Side-chain edits in an antibody Fv designed against a STAS/SEC14 domain-containing protein

The target was a STAS/SEC14 domain-containing protein from a Marinilabiliales bacterium.

Target sequence: MIEKRKDEFGEYLFVKSNSMVNIEDMIAGIQYLENDNSLPRKLRIIEDARSAEVNFSPIDTSELSEHMHKVALKYDYIKHAVIHSNPRNTAMAMLVQKNKKDQNYFLEVFSTFEGAIHWLKNS

Starting Fv, with heavy (HC) and light (LC) chains each numbered sequentially: VH: QVQLQQPGTELVNPGASLKMSCKTSGYDSTKYSIHWVKQTPGQGLEWIGAIDPKNGVTSYSQKFKGKATLTTDTSSSTAYMQLSSLTSEDSAVYYCARRSLGTLDYWGQGTSVTVSS VL: QIVLTQSPSSLAVSVGEKVTLSCKSSQSLSNSNYGINLLAWYQQKSGRSPKLLLHWASTRASGVPDRFTGSGSGTDFTLTISSVKAEDLAVYYCQQYFGYPYTFGGGTKLEIK

Predicted complex (target, then binder):
Amino acid sequence: MIEKRKDEFGEYLFVKSNSMVNIEDMIAGIQYLENDNSLPRKLRIIEDARSAEVNFSPIDTSELSEHMHKVALKYDYIKHAVIHSNPRNTAMAMLVQKNKKDQNYFLEVFSTFEGAIHWLKNS
Amino acid sequence: QVQLQQPGTELVNPGASLKMSCKTSGYDSTKYSIHWVKQTPGQGLEWIGAIDPKNGVTSYSQKFKGKATLTTDTSSSTAYMQLSSLTSEDSAVYYCARRSLGTLDYWGQGTSVTVSS
Amino acid sequence: QIVLTQSPSSLAVSVGEKVTLSCKSSQSLSNSNYGINLLAWYQQKSGRSPKLLLHWASTRASGVPDRFTGSGSGTDFTLTISSVKAEDLAVYYCQQYFGYPYTFGGGTKLEIK
């Protein structure tokens, strides 16, 4: 579920990820960012993935990171906060994050909604 | 054009190890994982495992853990699979294939391995 | 692991006939977020490597003739060849990529009378 929201800094995306999340789900989300021309060039995304089960392998992370890099070229930057509630999903998100550290796509992993919101507002 | 090149045949003795190659060309080999598949008449197609050439990360089917070892050489755009402690049950055709968006869109011609009895 | 069961194991048909091949999965292959089915079909001619025909259950790969169509969802999938040609002599495999390990069906051998 993807929802456009607004705060004092402008429009941002709220994403709630439920059920099984595989590489095709993540690519579909990237295609949404590629295809929606109404989004701000300084794009902020908060993804609540606490109800999601990650179903992809570490071997998928390089391909995913390449797609993320390509979509970020459309924007000045993307700030993407992801909220996970279990260690396995957190570790997989951090592996993707590590592959992206020097690009226009800034991915950060959080355990709480409050931490994610704070990061999106203070940078 | 995308190509995956494998040696055609290998004859090996029981108990030996065999390292087979999969040389890729026609695309940036660091952007796609290489998957390995075993084919036998009785068991059909079996997924062995995969390797990401960019970082060397591997994943194996439980059946092939300890039997197969996957490596890459990015400077030569070549993936390798080593099979250890060969038996007649390892006689098969072994394919390498490129994975794109979950599917195996390009395949090598396969290496036919015969373990002498 | 996810088991794929293909039927029939073999069949023989004449050129121009319509054929329907079945692949049944031990669990749903439908992605719940977008409703896509993570199933592929491959064609393998004797002495050759497999060739991708369809992905997402029903989407033809580049260069695959229109006579090859895929249908089904969830656990039940079908490959249809609307008018068989002599060159369609092959074994046809389904494969799931819903989760690791990837698994294949046992194959259906199509023979031409």

All structures and binding effects described here were predicted by computation, and none was measured.

The first step, LC F98R, was expected to give a stronger binder than the starting design. LC Phe98 had rested on target Met20 and made a backbone hydrogen bond to target Asn55. The arginine instead hydrogen-bonded to target Met20 and Asn22 and formed a salt bridge with Asp25. A positive charge beside this acidic residue plausibly outweighed the lost aromatic packing. This variant became the template for further edits.

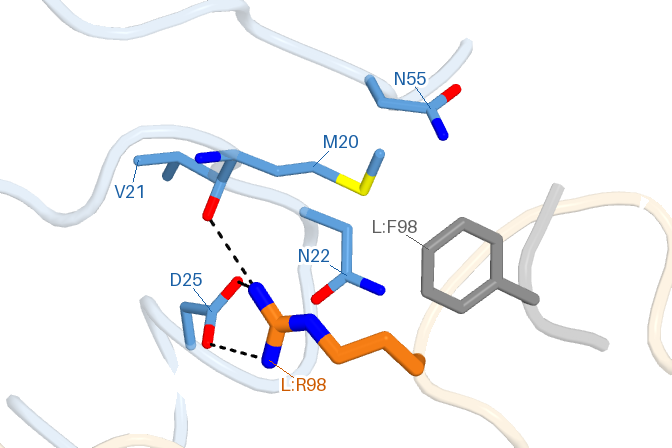
LC F98R near target Met20, Asn22, Asp25 and Asn55, with the old side chain in gray, the new one in orange and target residues in blue. Only one of the repeated predictions is pictured each time, with dashes for its possible hydrogen bonds; the text goes by what most predictions agree on, which may be fewer bonds.

Next came HC D52N/S100Y with LC N31T, also expected to be a stronger binder. HC Asn52 bonded to the backbone of target Ile59, where the aspartate had bonded to Ser62. HC Tyr100 reached target His67, whereas the serine had only grazed Glu63. LC Thr31 traded hydrogen bonds with target Asn18 and Asp25 for packing on Ala28. Elsewhere, HC Ser33 gained a bond to target Asp60. Removing a negative charge near this acidic stretch may have helped, but no edit was isolated. All three were carried forward.

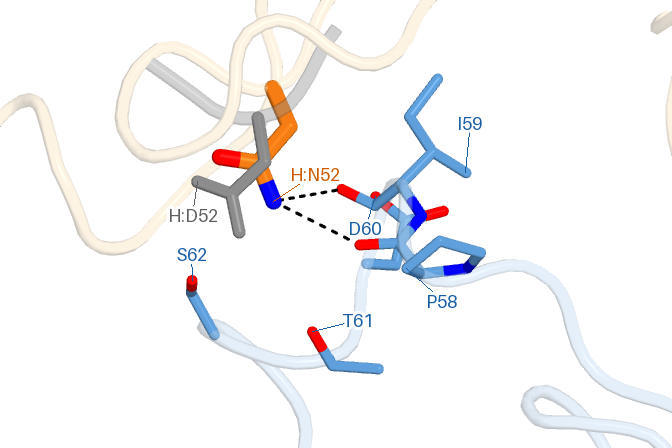
HC D52N beside target Pro58, Ile59, Asp60 and Ser62.

With LC Y34G, a much weaker binder than the template was expected. The tyrosine had lain across target Ile2, Ala28, Gly29 and Tyr32, and glycine kept no stable contact. The small side chains at target positions 28 and 29 probably leave a shallow surface that a broad ring covers well. The template was retained.

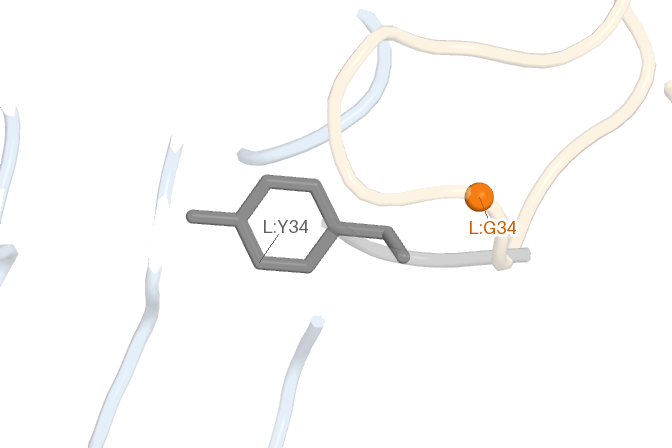
LC Y34G, with the old binder laid onto the new pose and no target residue near enough to draw.

The pair LC T31E/Y102S was likewise expected to bind far more weakly. In the template, LC Thr31 touched target Ala28 and LC Tyr102 hydrogen-bonded to target Glu24. The variant could not be placed reliably on the target, so its contacts were unknown. Glutamate may have been repelled by target Asp25, and serine may have been too short to reach Glu24. Neither edit was kept.

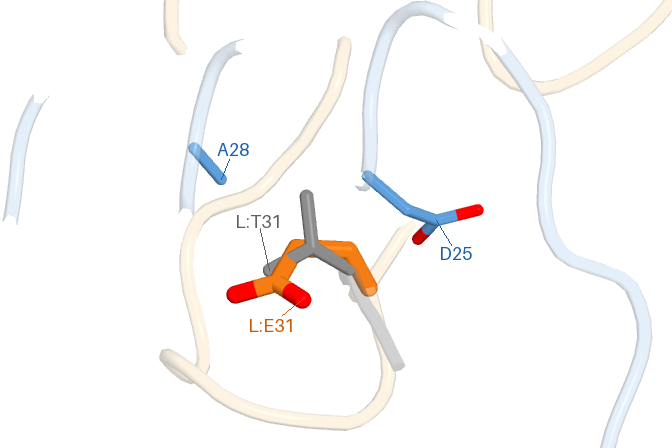
LC T31E with target Asp25 and Ala28.

Combining HC V57A with LC Y97N produced what was expected to be a stronger binder. HC Ala57 preserved the valine's packing against target Pro58 and Ile59. LC Asn97 made a hydrogen bond to target Glu24, which the tyrosine had scarcely reached. A compact amide could suit that carboxylate better than a bulky ring, although the two edits were not separated. The gain came despite HC Lys54 now lying near the like-charged target Lys98. This variant became the new template.

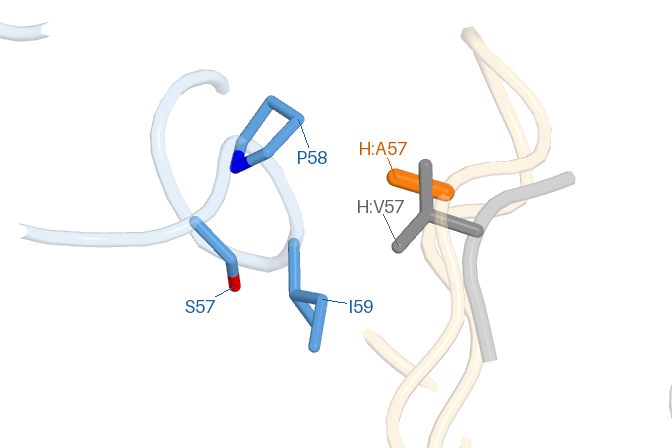
HC V57A against target Ser57, Pro58 and Ile59.

HC Y32E with LC Y102R was expected to be a far weaker binder. The edits removed the packing of HC Tyr32 on target Glu63 and the bond from LC Tyr102 to target Glu24, and no dependable pose emerged. Glutamate beside Glu63 was a likely source of repulsion. Arginine might have complemented Glu24, but any benefit was invisible in this pairing, and the template stood.

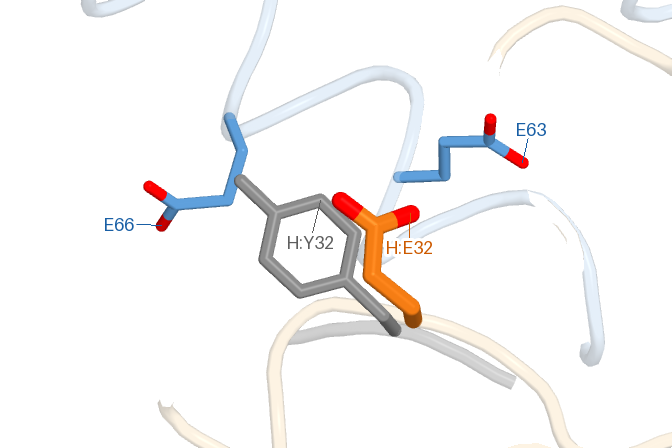
HC Y32E near target Glu63 and Glu66.

For HC R99Q with LC Y100F, the expectation was again much weaker binding. HC Arg99 had formed salt bridges with target Glu24, Asp60 and Glu63, whereas glutamine offered only a hydrogen bond to Asp60. LC Phe100 still lay against target Ile59 but lacked the hydroxyl that had bonded to Asp60. Both edits thus withdrew partners from the acidic cluster, which probably explained the loss. Both were discarded.

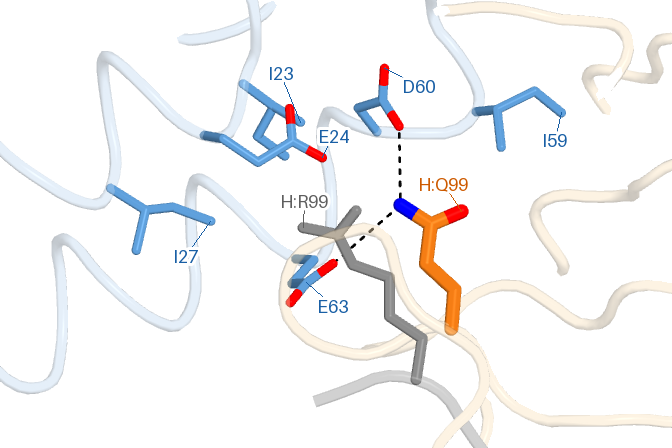
HC R99Q among target Glu24, Ile27, Ile59, Asp60 and Glu63.

The following step joined HC Y100M to LC T31D/R98L, and a much weaker binder was expected. No trustworthy complex was obtained. HC Tyr100 had packed against target His67, while LC Arg98 had engaged target Asn22 and Asp25. The LC edits removed a positive charge and added a negative one near Asp25, a plausible mismatch, though the methionine could also have contributed. The template was unchanged.

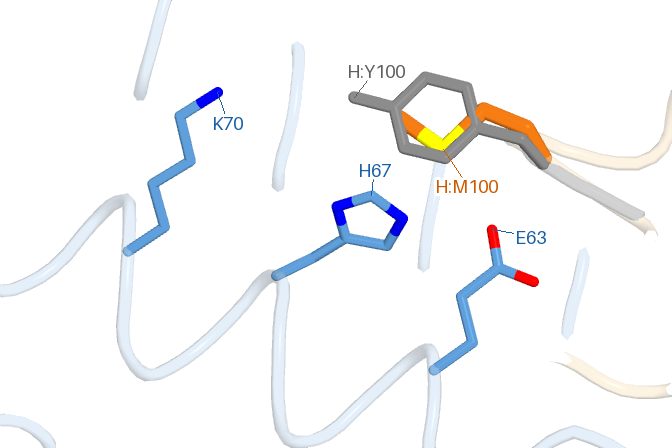
HC Y100M near target Glu63, His67 and Lys70, with the variant laid onto the earlier design's pose.

HC K31S/L101S with LC R98F was expected to be a weaker binder. HC Ser31 replaced the salt bridge to target Glu66 with a hydrogen bond. HC Ser101 kept its backbone bond to target Glu63 but gave up the leucine's packing on Gln31 and His67. LC Phe98 retained only a backbone bond to target Asn22, losing the bridge to Asp25. New contacts from LC Thr31 to target Asn22 and Asp25 apparently did not compensate, and the edits were dropped.

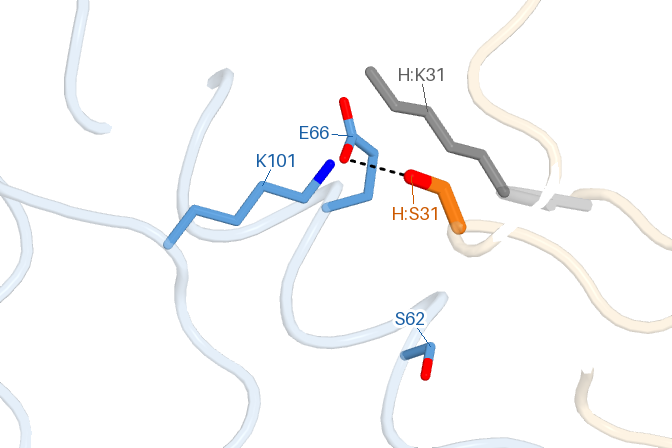
HC K31S with target Ser62, Glu66 and Lys101.

On its own, HC N52L was expected to make a far weaker binder. In this template the asparagine hydrogen-bonded to target Ser62 and to the backbone of Pro58 and Ile59. Leucine packed on Ile59 and Ser62 but could make none of these bonds, and the bond from HC Ser33 to target Asp60 also vanished. This target loop therefore seemed to need a polar partner here, and the asparagine stayed.

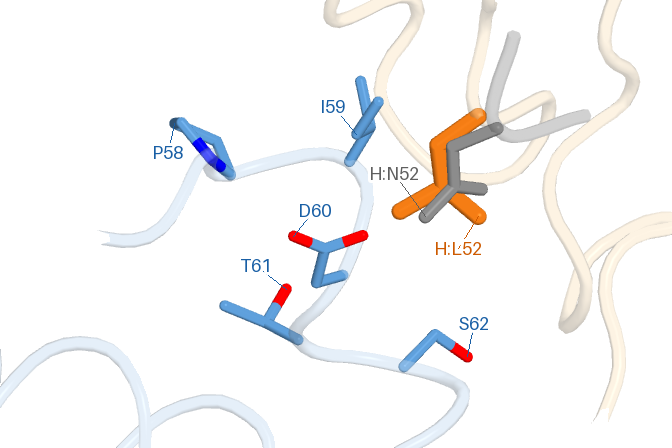
HC N52L beside target Pro58, Ile59, Asp60 and Ser62.

When HC N52L was accompanied by LC I36V/R98F, the variant was also expected to bind far more weakly than the template. The leucine again lacked the bonds to the target loop. LC Val36 only brushed target Ala28, on which isoleucine had packed, and LC Phe98 forfeited the salt bridge to target Asp25. Since HC N52L alone had caused a large predicted loss, the cost of the LC edits remained unclear. None was adopted.

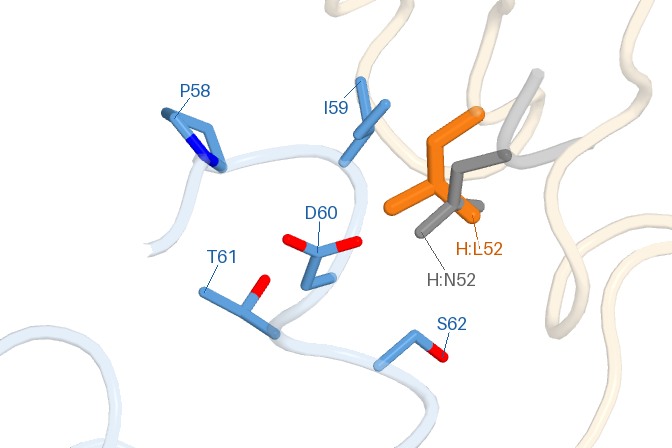
HC N52L in the combined variant, with target Pro58, Ile59 and Ser62.

A weaker binder was expected from HC T30G/S59Y/L101P. HC position 30 remained marginal to target Ser62, and HC Tyr59 gained packing on target Ile59. HC Pro101 touched target Ile27 in place of Gln31 and His67 and, having no amide hydrogen, could not donate the backbone bond to Glu63. HC Arg99 also lost its bridge to target Asp60. These losses presumably exceeded the added packing, and the template was kept.

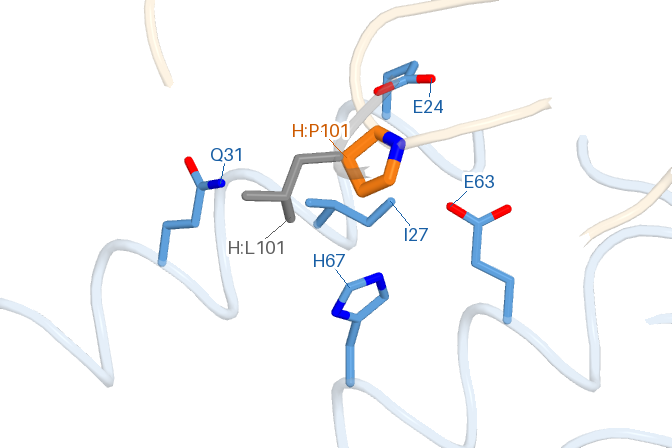
HC L101P among target Glu24, Ile27, Gln31, Glu63 and His67.

HC L101T with LC N33E/Y34P was expected to be a much weaker binder. HC Thr101 held the backbone bond to target Glu63 but no longer packed on Gln31 or His67. LC Asn33 had bonded to target Ser17 and the backbone of Met1 and Lys16, whereas glutamate merely touched Ala28. LC Pro34 made no lasting contact, echoing the glycine tried there. The LC loop had apparently lost most of its grip, and the edits were set aside.

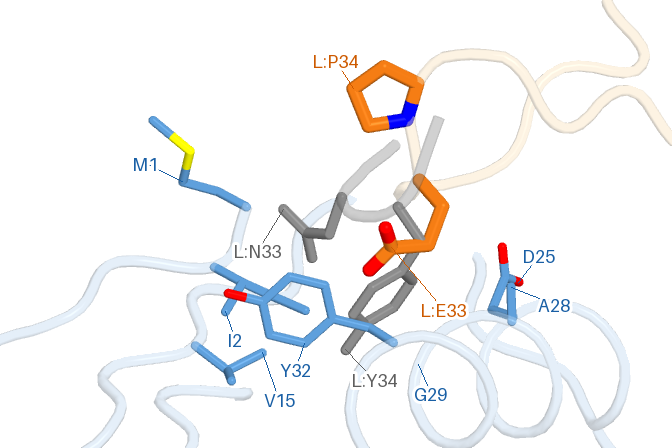
LC N33E/Y34P near target Met1, Ile2, Asp25, Ala28, Gly29 and Tyr32.

Pairing HC S59I with LC R98T gave an expected weakening of binding. The isoleucine packed on target Ile59, which serine had hardly touched, but HC Ala57 lost its own contact with that residue. LC Thr98 made neither the hydrogen bonds to target Asn22 nor the bridge to Asp25. This agreed with the advantage of arginine in the first step, and the template remained in place.

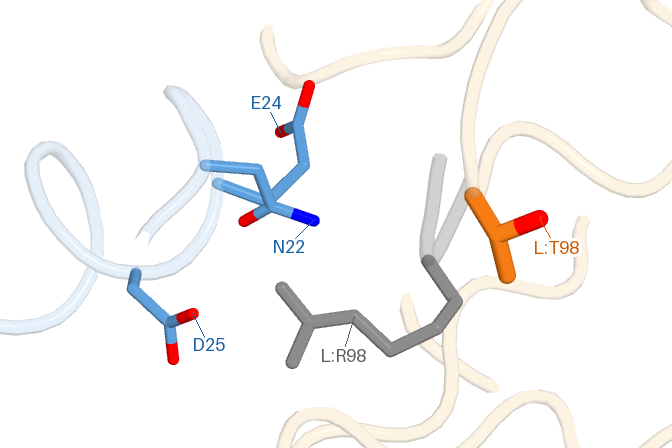
LC R98T with target Asn22, Glu24 and Asp25.

HC S33G/Y100V was also expected to be a weaker binder. Glycine removed the hydroxyl that had bonded to target Asp60, and valine fell short of target His67, only skimming Glu63. Each smaller residue gave up a contact, so either could have been responsible. Neither was carried forward.

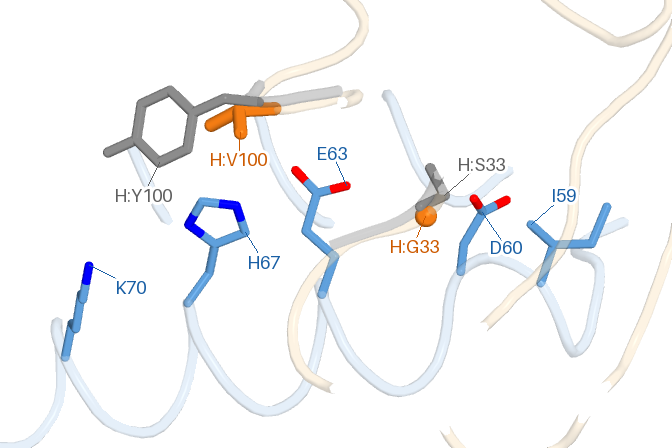
HC Y100V and HC S33G with target Ile59, Asp60, Glu63 and His67.

The step to HC K31Y/S33W was expected to yield a far weaker binder. The model found no convincing placement for it. Tyrosine could not reproduce the lysine's salt bridge with target Glu66, and tryptophan may have been too large for the space where serine met target Asp60. The template was preserved.

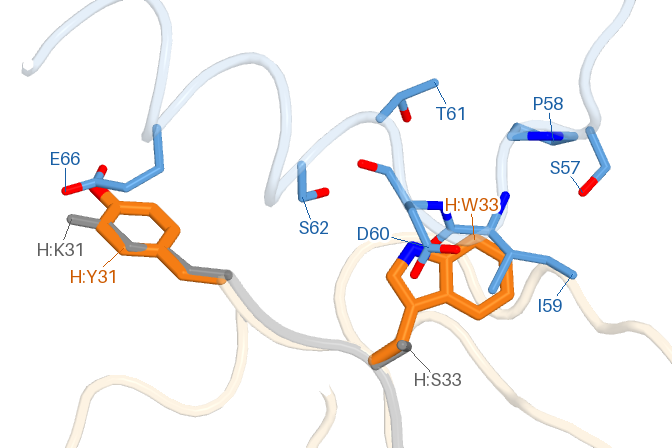
HC K31Y/S33W near target Ile59, Asp60, Ser62 and Glu66, with the variant laid onto the earlier design's pose.

HC Y32N/L101F with LC Y34H was expected to be a weaker binder. HC Asn32 largely lost the tyrosine's contact with target Glu63. HC Phe101 kept the leucine's contacts and added target Ile27. LC His34 still covered target Ile2, Ala28 and Gly29 but missed Tyr32. The milder loss than with glycine or proline at LC position 34 suggested that a ring with some reach mattered there. These edits were not retained.

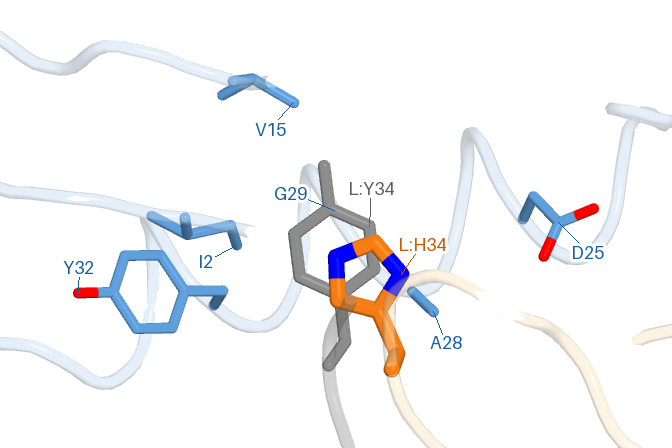
LC Y34H with target Ile2, Ala28, Gly29 and Tyr32.

The best design overall was the template from the fifth step, carrying HC D52N/V57A/S100Y and LC N31T/Y97N/F98R. It had a confidently modelled interface and was expected to be a much stronger binder than the starting Fv.

Final sequence: VH: QVQLQQPGTELVNPGASLKMSCKTSGYDSTKYSIHWVKQTPGQGLEWIGAINPKNGATSYSQKFKGKATLTTDTSSSTAYMQLSSLTSEDSAVYYCARRYLGTLDYWGQGTSVTVSS VL: QIVLTQSPSSLAVSVGEKVTLSCKSSQSLSTSNYGINLLAWYQQKSGRSPKLLLHWASTRASGVPDRFTGSGSGTDFTLTISSVKAEDLAVYYCQQNRGYPYTFGGGTKLEIK

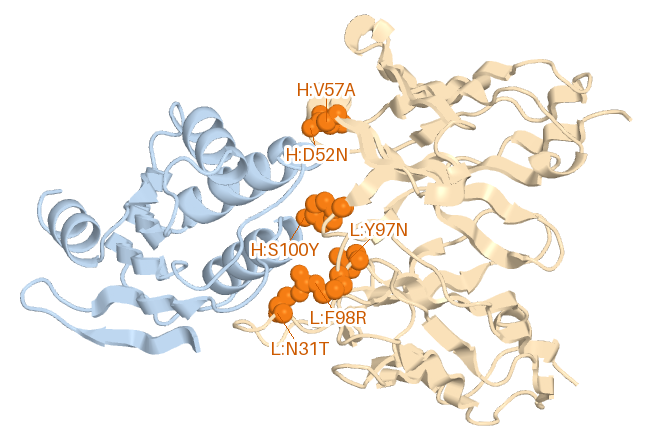
The final complex, with the target in pale blue, the binder in pale orange and side chains that differ from the start as orange spheres.

Taken together, the predictions favored positive charges and hydrogen-bond donors against the target's acidic face. LC Arg98 paired with target Asp25, HC Arg99 with target Glu24, Asp60 and Glu63, and HC Lys31 with target Glu66. Around them, LC Asn97 and Tyr102 bonded to target Glu24, while HC Ser33 and LC Tyr100 bonded to target Asp60. Exposed target backbone was served by small amides, HC Asn52 at Pro58 and Ile59, and LC Asn33 at Met1 and Lys16.

The predictions also favored a broad aromatic ring at LC position 34, over target Ala28 and Gly29, and enough bulk at HC positions 100 and 101 to reach target His67 and Gln31. Alanine sufficed at HC position 57. Single edits gave the clearest support for LC Arg98, LC Tyr34 and HC Asn52, with the other preferences inferred from combinations. The predictions argued against adding carboxylates near the acidic residues, shrinking the packing side chains, and exchanging salt bridges or hydrogen bonds for hydrophobic contact alone.